Q: The target is Immunity protein 50 from Paenibacillaceae.

Target sequence: MCEMNPYLYGEIIPSTSIGEYRLGIKLNELLNGIDVEYTLKKSRSNTFTHVVDIEGMSFFFDFSTELLIQITVSSGYKGKYKGLIGIGSILIEYKDQISYQLDKEDNDCGLFLPNAPGMWIQTAKWGDDNAPIELISVNKIHKNW

Starting minibinder sequence: NINLDMFASVEDALDYLQELFDEPPKVRYGIKLVKAIAKVPSYRDPLIERLEYIIKNSKDENVVNLSKKLVAEVKALL

This is the structural model for those sequences.
Amino acid sequence: MCEMNPYLYGEIIPSTSIGEYRLGIKLNELLNGIDVEYTLKKSRSNTFTHVVDIEGMSFFFDFSTELLIQITVSSGYKGKYKGLIGIGSILIEYKDQISYQLDKEDNDCGLFLPNAPGMWIQTAKWGDDNAPIELISVNKIHKNW
Amino acid sequence: NINLDMFASVEDALDYLQELFDEPPKVRYGIKLVKAIAKVPSYRDPLIERLEYIIKNSKDENVVNLSKKLVAEVKALL
Repeated sequence: MCEMNPYLYGEIIPSTSIGEYRLGIKLNELLNGIDVEYTLKKSRSNTFTHVVDIEGMSFFFDFSTELLIQITVSSGYKGKYKGLIGIGSILIEYKDQISYQLDKEDNDCGLFLPNAPGMWIQTAKWGDDNAPIELISVNKIHKNW
Repeated sequence: NINLDMFASVEDALDYLQELFDEPPKVRYGIKLVKAIAKVPSYRDPLIERLEYIIKNSKDENVVNLSKKLVAEVKALL
């Protein structure tokens, strides 16, 4: 069923991990665990040192600590948060099961789960819970940004 | 936490802002950068000019709408 790319089916766990990939690991630890083709780009940004891309997933390494601080899933990703929502889900259909609200810190561009911090959701029309989810990011909860 | 000291100029920071807004997973870092730049009064006019450029030229209507909101917020500081 999912045999071609099983990594696309990993559970989304806020502030912690997506599938087998855990926030807080080093670049070499990530690369040793990837069994598919990837691109590695050294960023000269003030936010990230490196970005690693595989189909459906991106991995962002913190500029100051050089640890994995954000994993983002996008088109093609099949895994879900609690088996309920993932890429393509429409949040308003789950309003009785999942508490979510607009992220005022991001000018209402995305949504977060107040009961499960460390996960950020962006829909096709930013801030619209009636548009399909296009991106889900998990992050460590840090005061440095 | 965005440290403006790492940029050689406000124009370098604005170039980075435009890069961040071109990649949806990074947009919220771009928002934080806007707010950091806007704290410096002399940078507000260049910031508004760059955001208006993004409004005119971005193909992503979400980025356009965000940038319009940010322009209004920065103009309120003038």

A: All structures and outcomes here come from comparing computed models, not from measurements.

Q: What does N1S do at the binder's N-terminus?

A: N1 sits in a loop and only grazes target N144 and W145. Predicted binding is essentially unchanged, so the starting design remains the parent, the design that receives the next change. S1 forms a hydrogen bond with target W145, but this runs backbone to backbone and may owe little to the side chain.

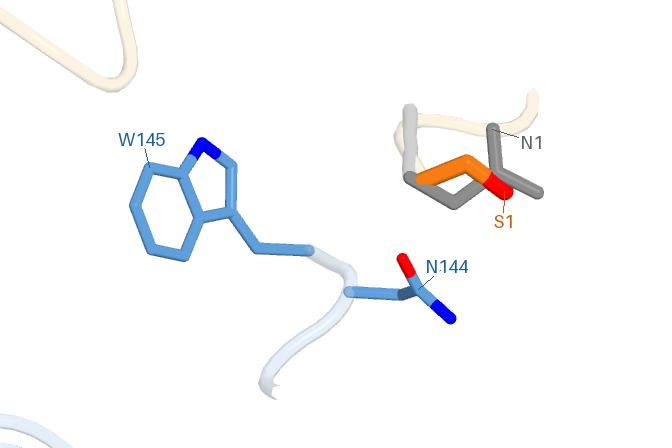
Binder change N1S beside target N144 and W145, with the old side chain in gray, the new one in orange and target residues in blue. These views use one predicted model apiece and draw its polar contacts as dashes; the description keeps to bonds found in a majority of the models.

Q: What about K69S, in helix 4?

A: K69 makes only glancing contact with target N107. The change is predicted to improve binding, and this variant becomes the parent. S69 hydrogen bonds to target N107, and elsewhere binder E19 gains a salt bridge with target R44. A short hydroxyl side chain probably meets the nearby amide more easily than a long, flexible lysine.

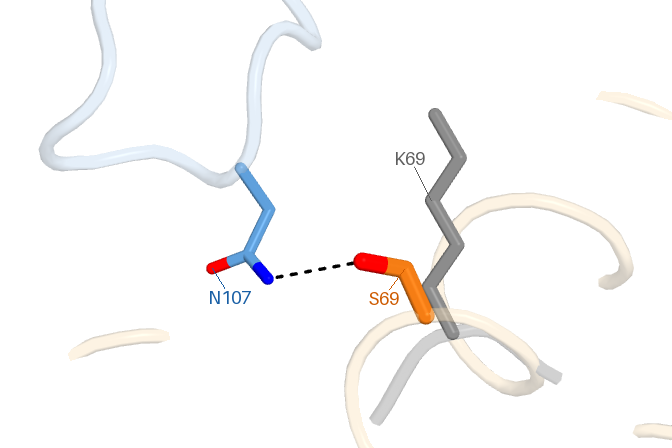
Binder change K69S with target N107.

Q: What happens when E19Y and K32F come together?

A: E19, in helix 1, holds that salt bridge, while K32, in helix 2, rests against target W145. The pair is predicted to impair binding and is dropped. Y19 finds no steady partner, F32 lies against target E105 instead, and binder R28 trades its contacts with target N139 and W145 for a salt bridge with D103. Either the lost charge pair at 19 or the rearrangement around 32 could be responsible.

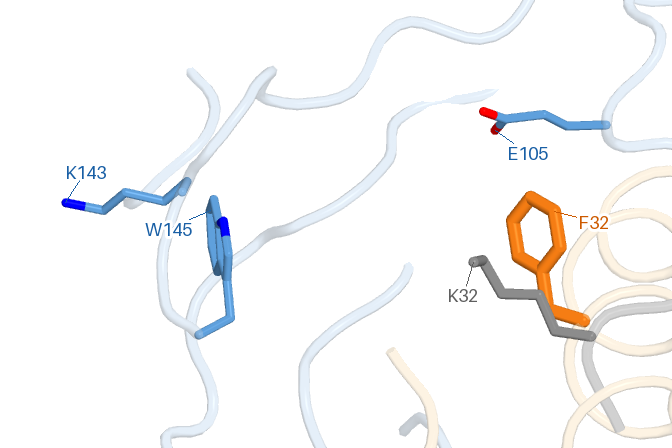
Binder change K32F with target E105, K143 and W145.

Q: How does R28Q fare?

A: R28, in helix 2, lies against target D106, W120 and W145 and hydrogen bonds to N139. Glutamine is predicted to impair binding, so arginine stays. Q28 keeps only the contact with target W120. It likely lacks the reach and positive charge that suit this acidic and aromatic patch.

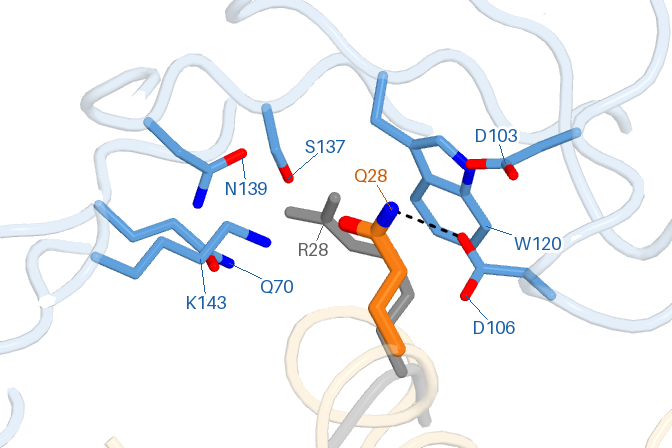
Binder change R28Q with target residues including D103, D106, W120 and N139.

Q: And K35P, further along that helix?

A: K35 hydrogen bonds to target N107 and to the backbone of target E105. Modelled binding is impaired, and the parent stands. P35 has no lasting target contact, and binder R28 loses touch with target W145. Proline cannot donate those hydrogen bonds and may also distort the helix.

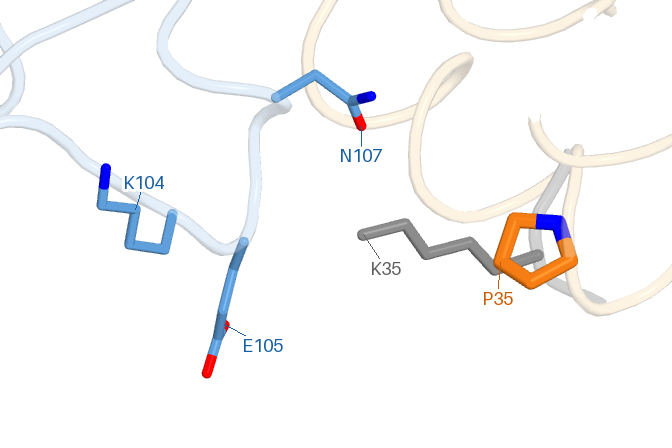
Binder change K35P with target K104, E105 and N107.

Q: What comes of P25K?

A: P25, near the start of helix 2, touches target F60, T72 and L135, and its backbone hydrogen bonds to target Q70. Lysine is predicted to improve binding and is carried forward. K25 forms a salt bridge with target D53 and a hydrogen bond with S58 while still touching F60. Binder I2 and N3 also reach target T47, and binder Y16 meets target F48. Lysine seems to fit because its carbon chain covers the ring while its tip reaches polar partners.

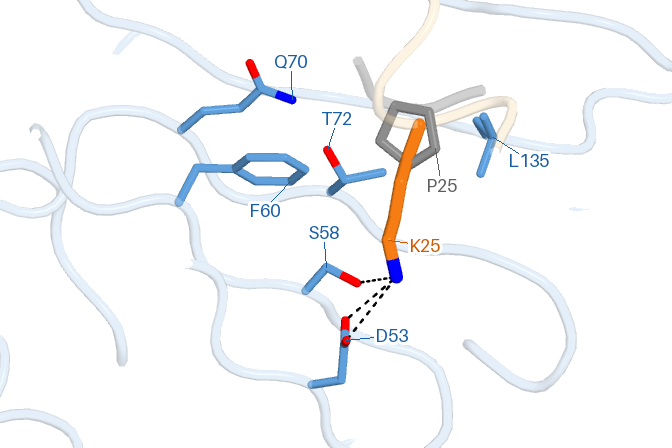
Binder change P25K with target D53, S58, F60, Q70, T72 and L135.

Q: What about M6A with K26F?

A: M6, in the N-terminal loop, touches target N46, and K26, in helix 2, sits close to the like charge of target K41. Together the changes are predicted to improve binding, and both enter the parent. A6 nestles against target S45 with a backbone hydrogen bond, and F26 covers target V51 and F60, although binder I2 and N3 let go of target T47. Replacing repulsion with hydrophobic contact is a plausible gain, but neither change can be credited alone.

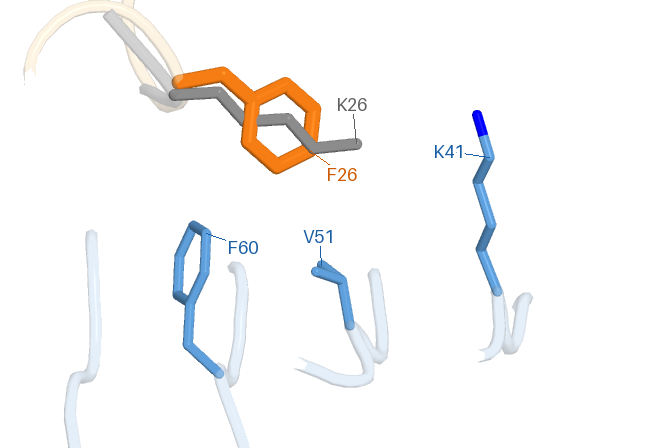
Binder change K26F with target K41, V51 and F60.

Q: How do D12S and F26W compare with that parent?

A: D12, in helix 1, forms a salt bridge with target R44, and F26 lies on target V51 and F60. This variant is predicted to impair binding and is set aside. S12 has no steady contact, W26 touches the same residues as phenylalanine, and binder A6 and R28 lose packing against target S45 and W145, respectively. The cost could come from the missing salt bridge, the bulkier ring or both.

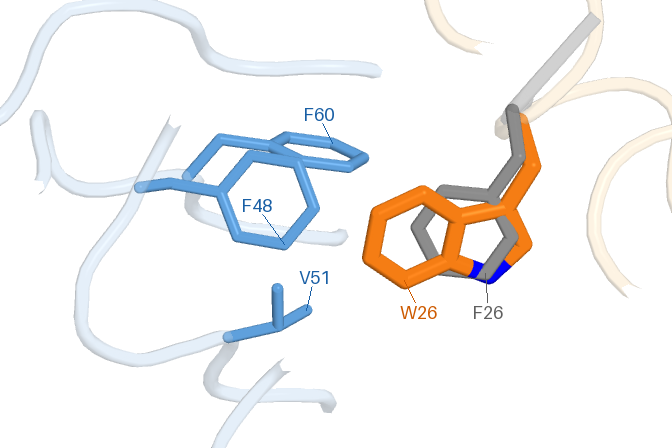
Binder change F26W with target F48, V51 and F60.

Q: What does R28K do?

A: In the current parent, R28 forms salt bridges with target D103 and D106 and leans on W120 and W145. Predicted binding holds level, and the parent keeps arginine. K28 retains the salt bridge with target D106 and the contact with W120. Set beside the glutamine variant, this suggests that a long, positively charged side chain is what matters.

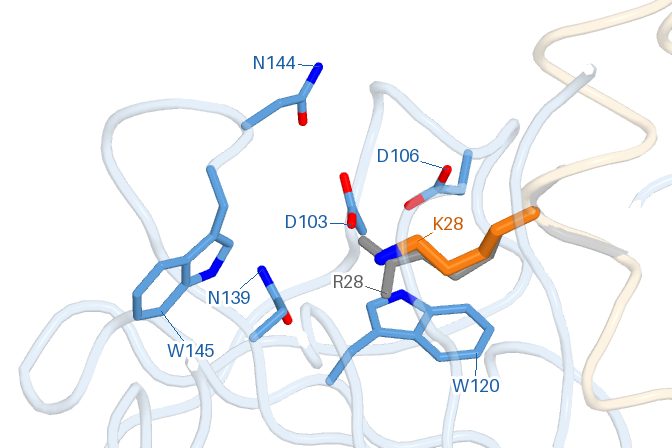
Binder change R28K with target residues including D103, D106, W120 and W145.

Q: And P24I?

A: P24, at the start of helix 2, just brushes target Q122, W126 and L135. Isoleucine is predicted to impair binding, so proline remains. I24 actually makes fuller contact with target Q122 and L135, so the contacts do not explain the result. Proline often suits the first turn of a helix and may help set its shape here.

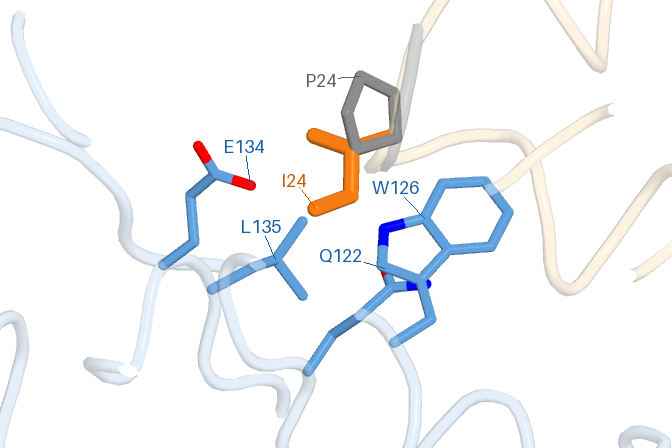
Binder change P24I with target Q122, W126, E134 and L135.

Q: What if A6M and S69K restore two starting residues?

A: A6 touches target S45 and bonds to it through the backbone, while S69 hydrogen bonds to target N107. The double reversal is predicted to impair binding and is not kept. M6 moves to target T47, K69 bonds to the backbone of target N107, and binder D12 loses its salt bridge. This agrees with the earlier preference for serine at 69, though the share due to position 6 is unresolved.

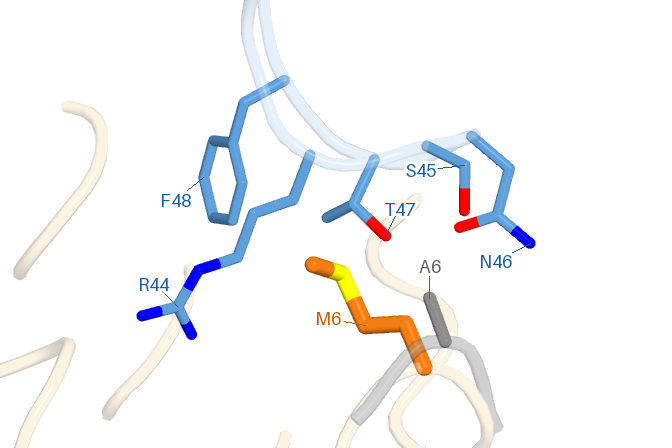
Binder change A6M with target R44, S45, N46, T47 and F48.

Q: What is the effect of P24K plus E73A?

A: P24 has only its light contacts with target Q122, W126 and L135, and E73, in helix 4, hydrogen bonds to target N107. The prediction is impaired binding, so neither is adopted. K24 gains a salt bridge with target E134 and touches L135, but A73 has no steady partner and binder K35 also loses its bond to target N107. Losing those bonds, or the proline, may outweigh the new charge pair.

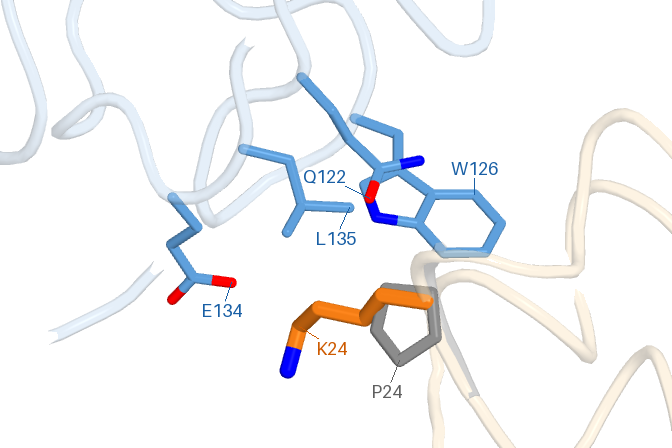
Binder change P24K with target Q122, W126, E134 and L135.

Q: How about E19M with R28L?

A: E19 pairs with target R44, while R28 pairs with target D103 and D106 and touches W120 and W145. These changes are predicted to impair binding and are discarded. M19 makes no steady contact, and binder D12 also parts from target R44. L28 still touches target D106, W120 and W145, but without salt bridges. Hydrophobic contact apparently cannot replace the lost charge pairs, whichever position matters more.

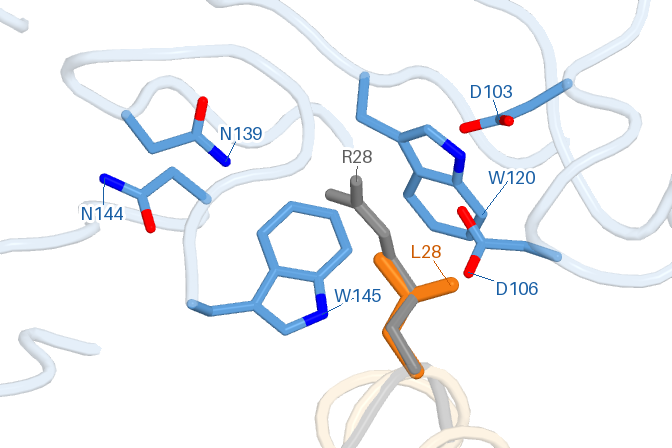
Binder change R28L with target residues including D103, D106, W120 and W145.

Q: What does D12Y do by itself?

A: D12 has its salt bridge with target R44. Binding is predicted to stay about the same, and the parent is retained. Y12 only skims target R44, while binder Y29 adds contact with target Q70. That salt bridge therefore looks dispensable, which hints that tryptophan contributed to the setback with D12S and F26W, although serine and tyrosine need not behave alike.

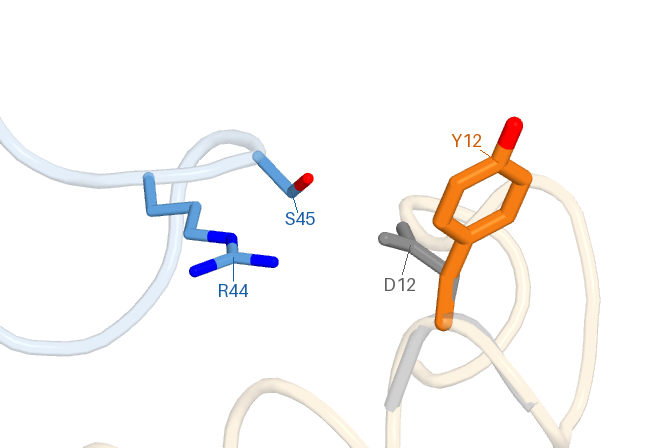
Binder change D12Y with target R44 and S45.

Q: And D15T together with V63L?

A: D15, in helix 1, hardly reaches target R44, and V63, in helix 4, sits against target W126. There is no clear difference in predicted binding, so the parent stays. T15 remains marginal, and L63 touches target W126 only lightly. Both positions seem to allow some variation, unless their effects cancel.

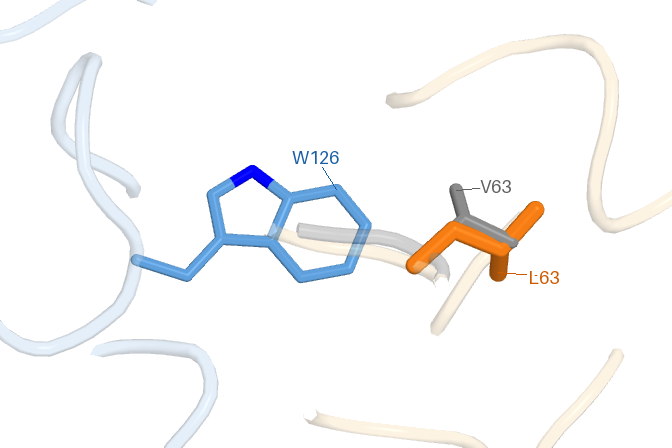
Binder change V63L with target W126.

Q: What happens with D15N and F26P?

A: D15 lies at the fringe of target R44, and F26 covers target V51 and F60. This variant is predicted to impair binding severely and is rejected. The binder shifts on the target: P26 now meets target W120, binder N15 has no stable contact, and binder I2 and Y16 leave target F48. Since position 15 tolerates threonine, proline is the likelier cause, as it removes both the aromatic ring and a backbone hydrogen bond donor, but it is not tested alone.

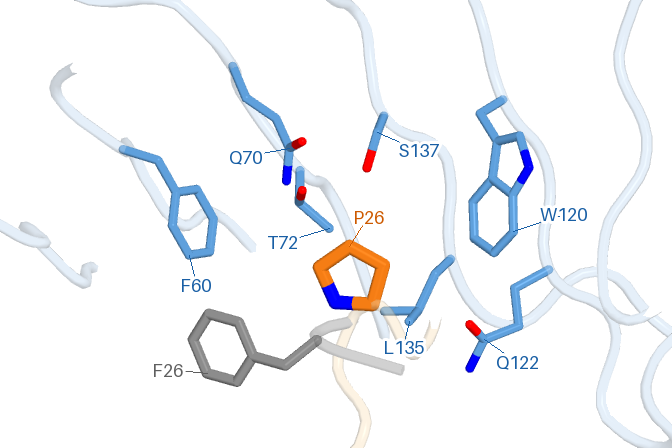
Binder change F26P, with the old binder laid onto the new pose, near target residues including F60, Q70, W120 and Q122.

Q: What about L20F?

A: L20, in helix 1, rests on target F48. The change is predicted to be neutral for binding, and leucine is kept. F20 touches the same ring, and binder F7 joins it there. Binder Y16 gains a hydrogen bond to target R44 as binder D12 loses its salt bridge. Either hydrophobic side chain appears to serve at 20.

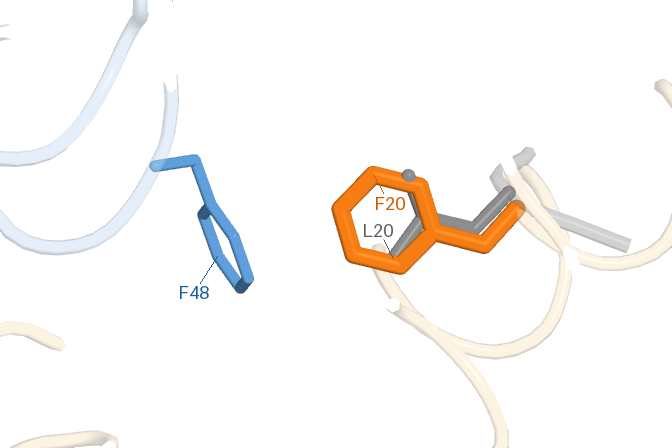
Binder change L20F with target F48.

Q: How does I31H turn out?

A: I31, in helix 2, lies against target D106. Histidine is predicted to impair binding, so it is not carried forward. H31 touches target D106 and hydrogen bonds to N107, but binder K35 loses its bonds to target E105 and N107. The new bond probably comes at the expense of a neighbour's more useful ones.

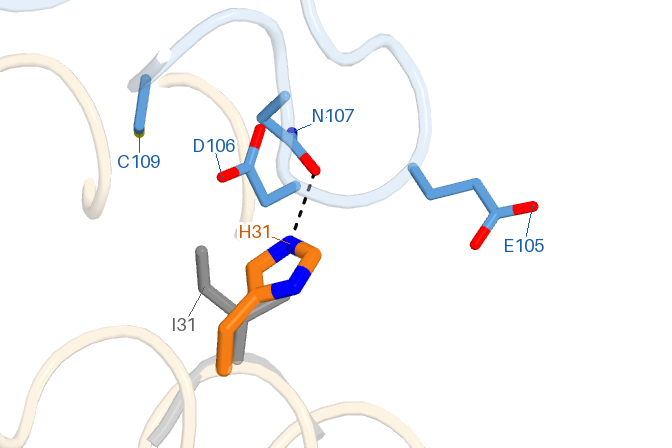
Binder change I31H with target E105, D106, N107 and C109.

Q: What do F7Y and L66F do together?

A: F7, in the N-terminal loop, touches target S45 and T47, and L66, in helix 4, fits against target N107, C109 and W126. They are predicted to impair binding greatly, and the parent stands. Y7 hydrogen bonds to target T47 and F66 keeps leucine's partners, but binder I2, A6 and D12 lose contacts with target F48, S45 and R44, respectively. The hydroxyl may displace the loop, or the larger ring at 66 may crowd its site. The contacts do not fully explain so large an effect.

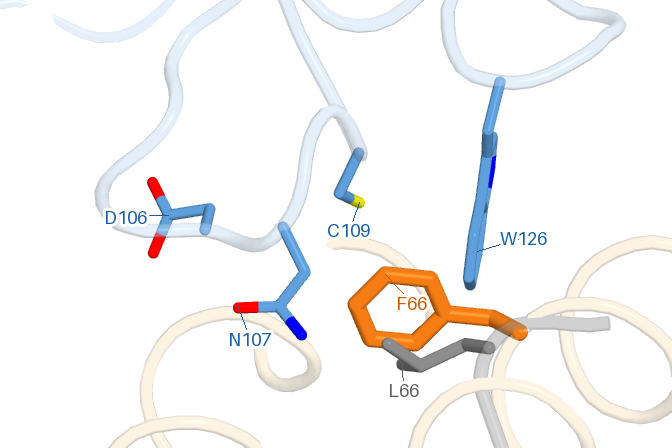
Binder change L66F with target D106, N107, C109 and W126.

Q: Which design is best overall?

A: It is the parent carrying M6A, P25K, K26F and K69S. Together these are predicted to improve binding greatly over the start, and the interface is modelled with confidence.

Final sequence: NINLDAFASVEDALDYLQELFDEPKFVRYGIKLVKAIAKVPSYRDPLIERLEYIIKNSKDENVVNLSKSLVAEVKALL

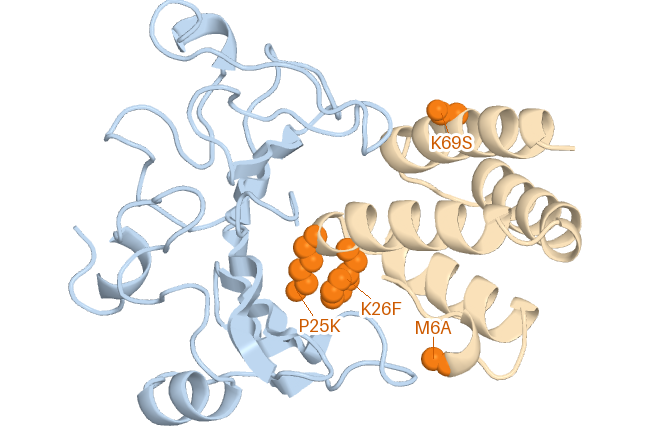
The whole final complex, with the target in pale blue, the binder in pale orange and side chains that differ from the start as orange spheres.

Q: What does this target want from a binder?

A: The predictions favor an interface centred on helix 2, mixing positive charges with hydrophobic contact. Binder K25 reaches target D53 and S58, and arginine or lysine at 28 serves the patch around target D106 and W120. Phenylalanine at 26 covers target V51 and F60 without placing a like charge near K41. Binder Y29, never varied, touches target F48, T49, F60 and W145 and bonds to Q70.

Around target N107, the models favor hydrogen bonds from binder K35, a small serine at 69 and E73, with isoleucine at 31 leaving that network intact. Binder V27, N62, V63 and L66 surround target W126. On the other flank, the preferred design has alanine at 6 against target S45, glutamate at 19 pairing with target R44, and a hydrophobic residue at 20 on target F48. Binder positions 1, 12, 15 and 63 appear to allow some variation.

The predictions argue against removing the charge at 28, replacing the proline at 24, or putting histidine at 31 or proline at 35. From paired changes only, they also caution against proline or tryptophan at 26, losing glutamate at 19 or 73, phenylalanine at 32, and combining F7Y with L66F. An added contact is not enough for a predicted gain, especially when it displaces existing ones.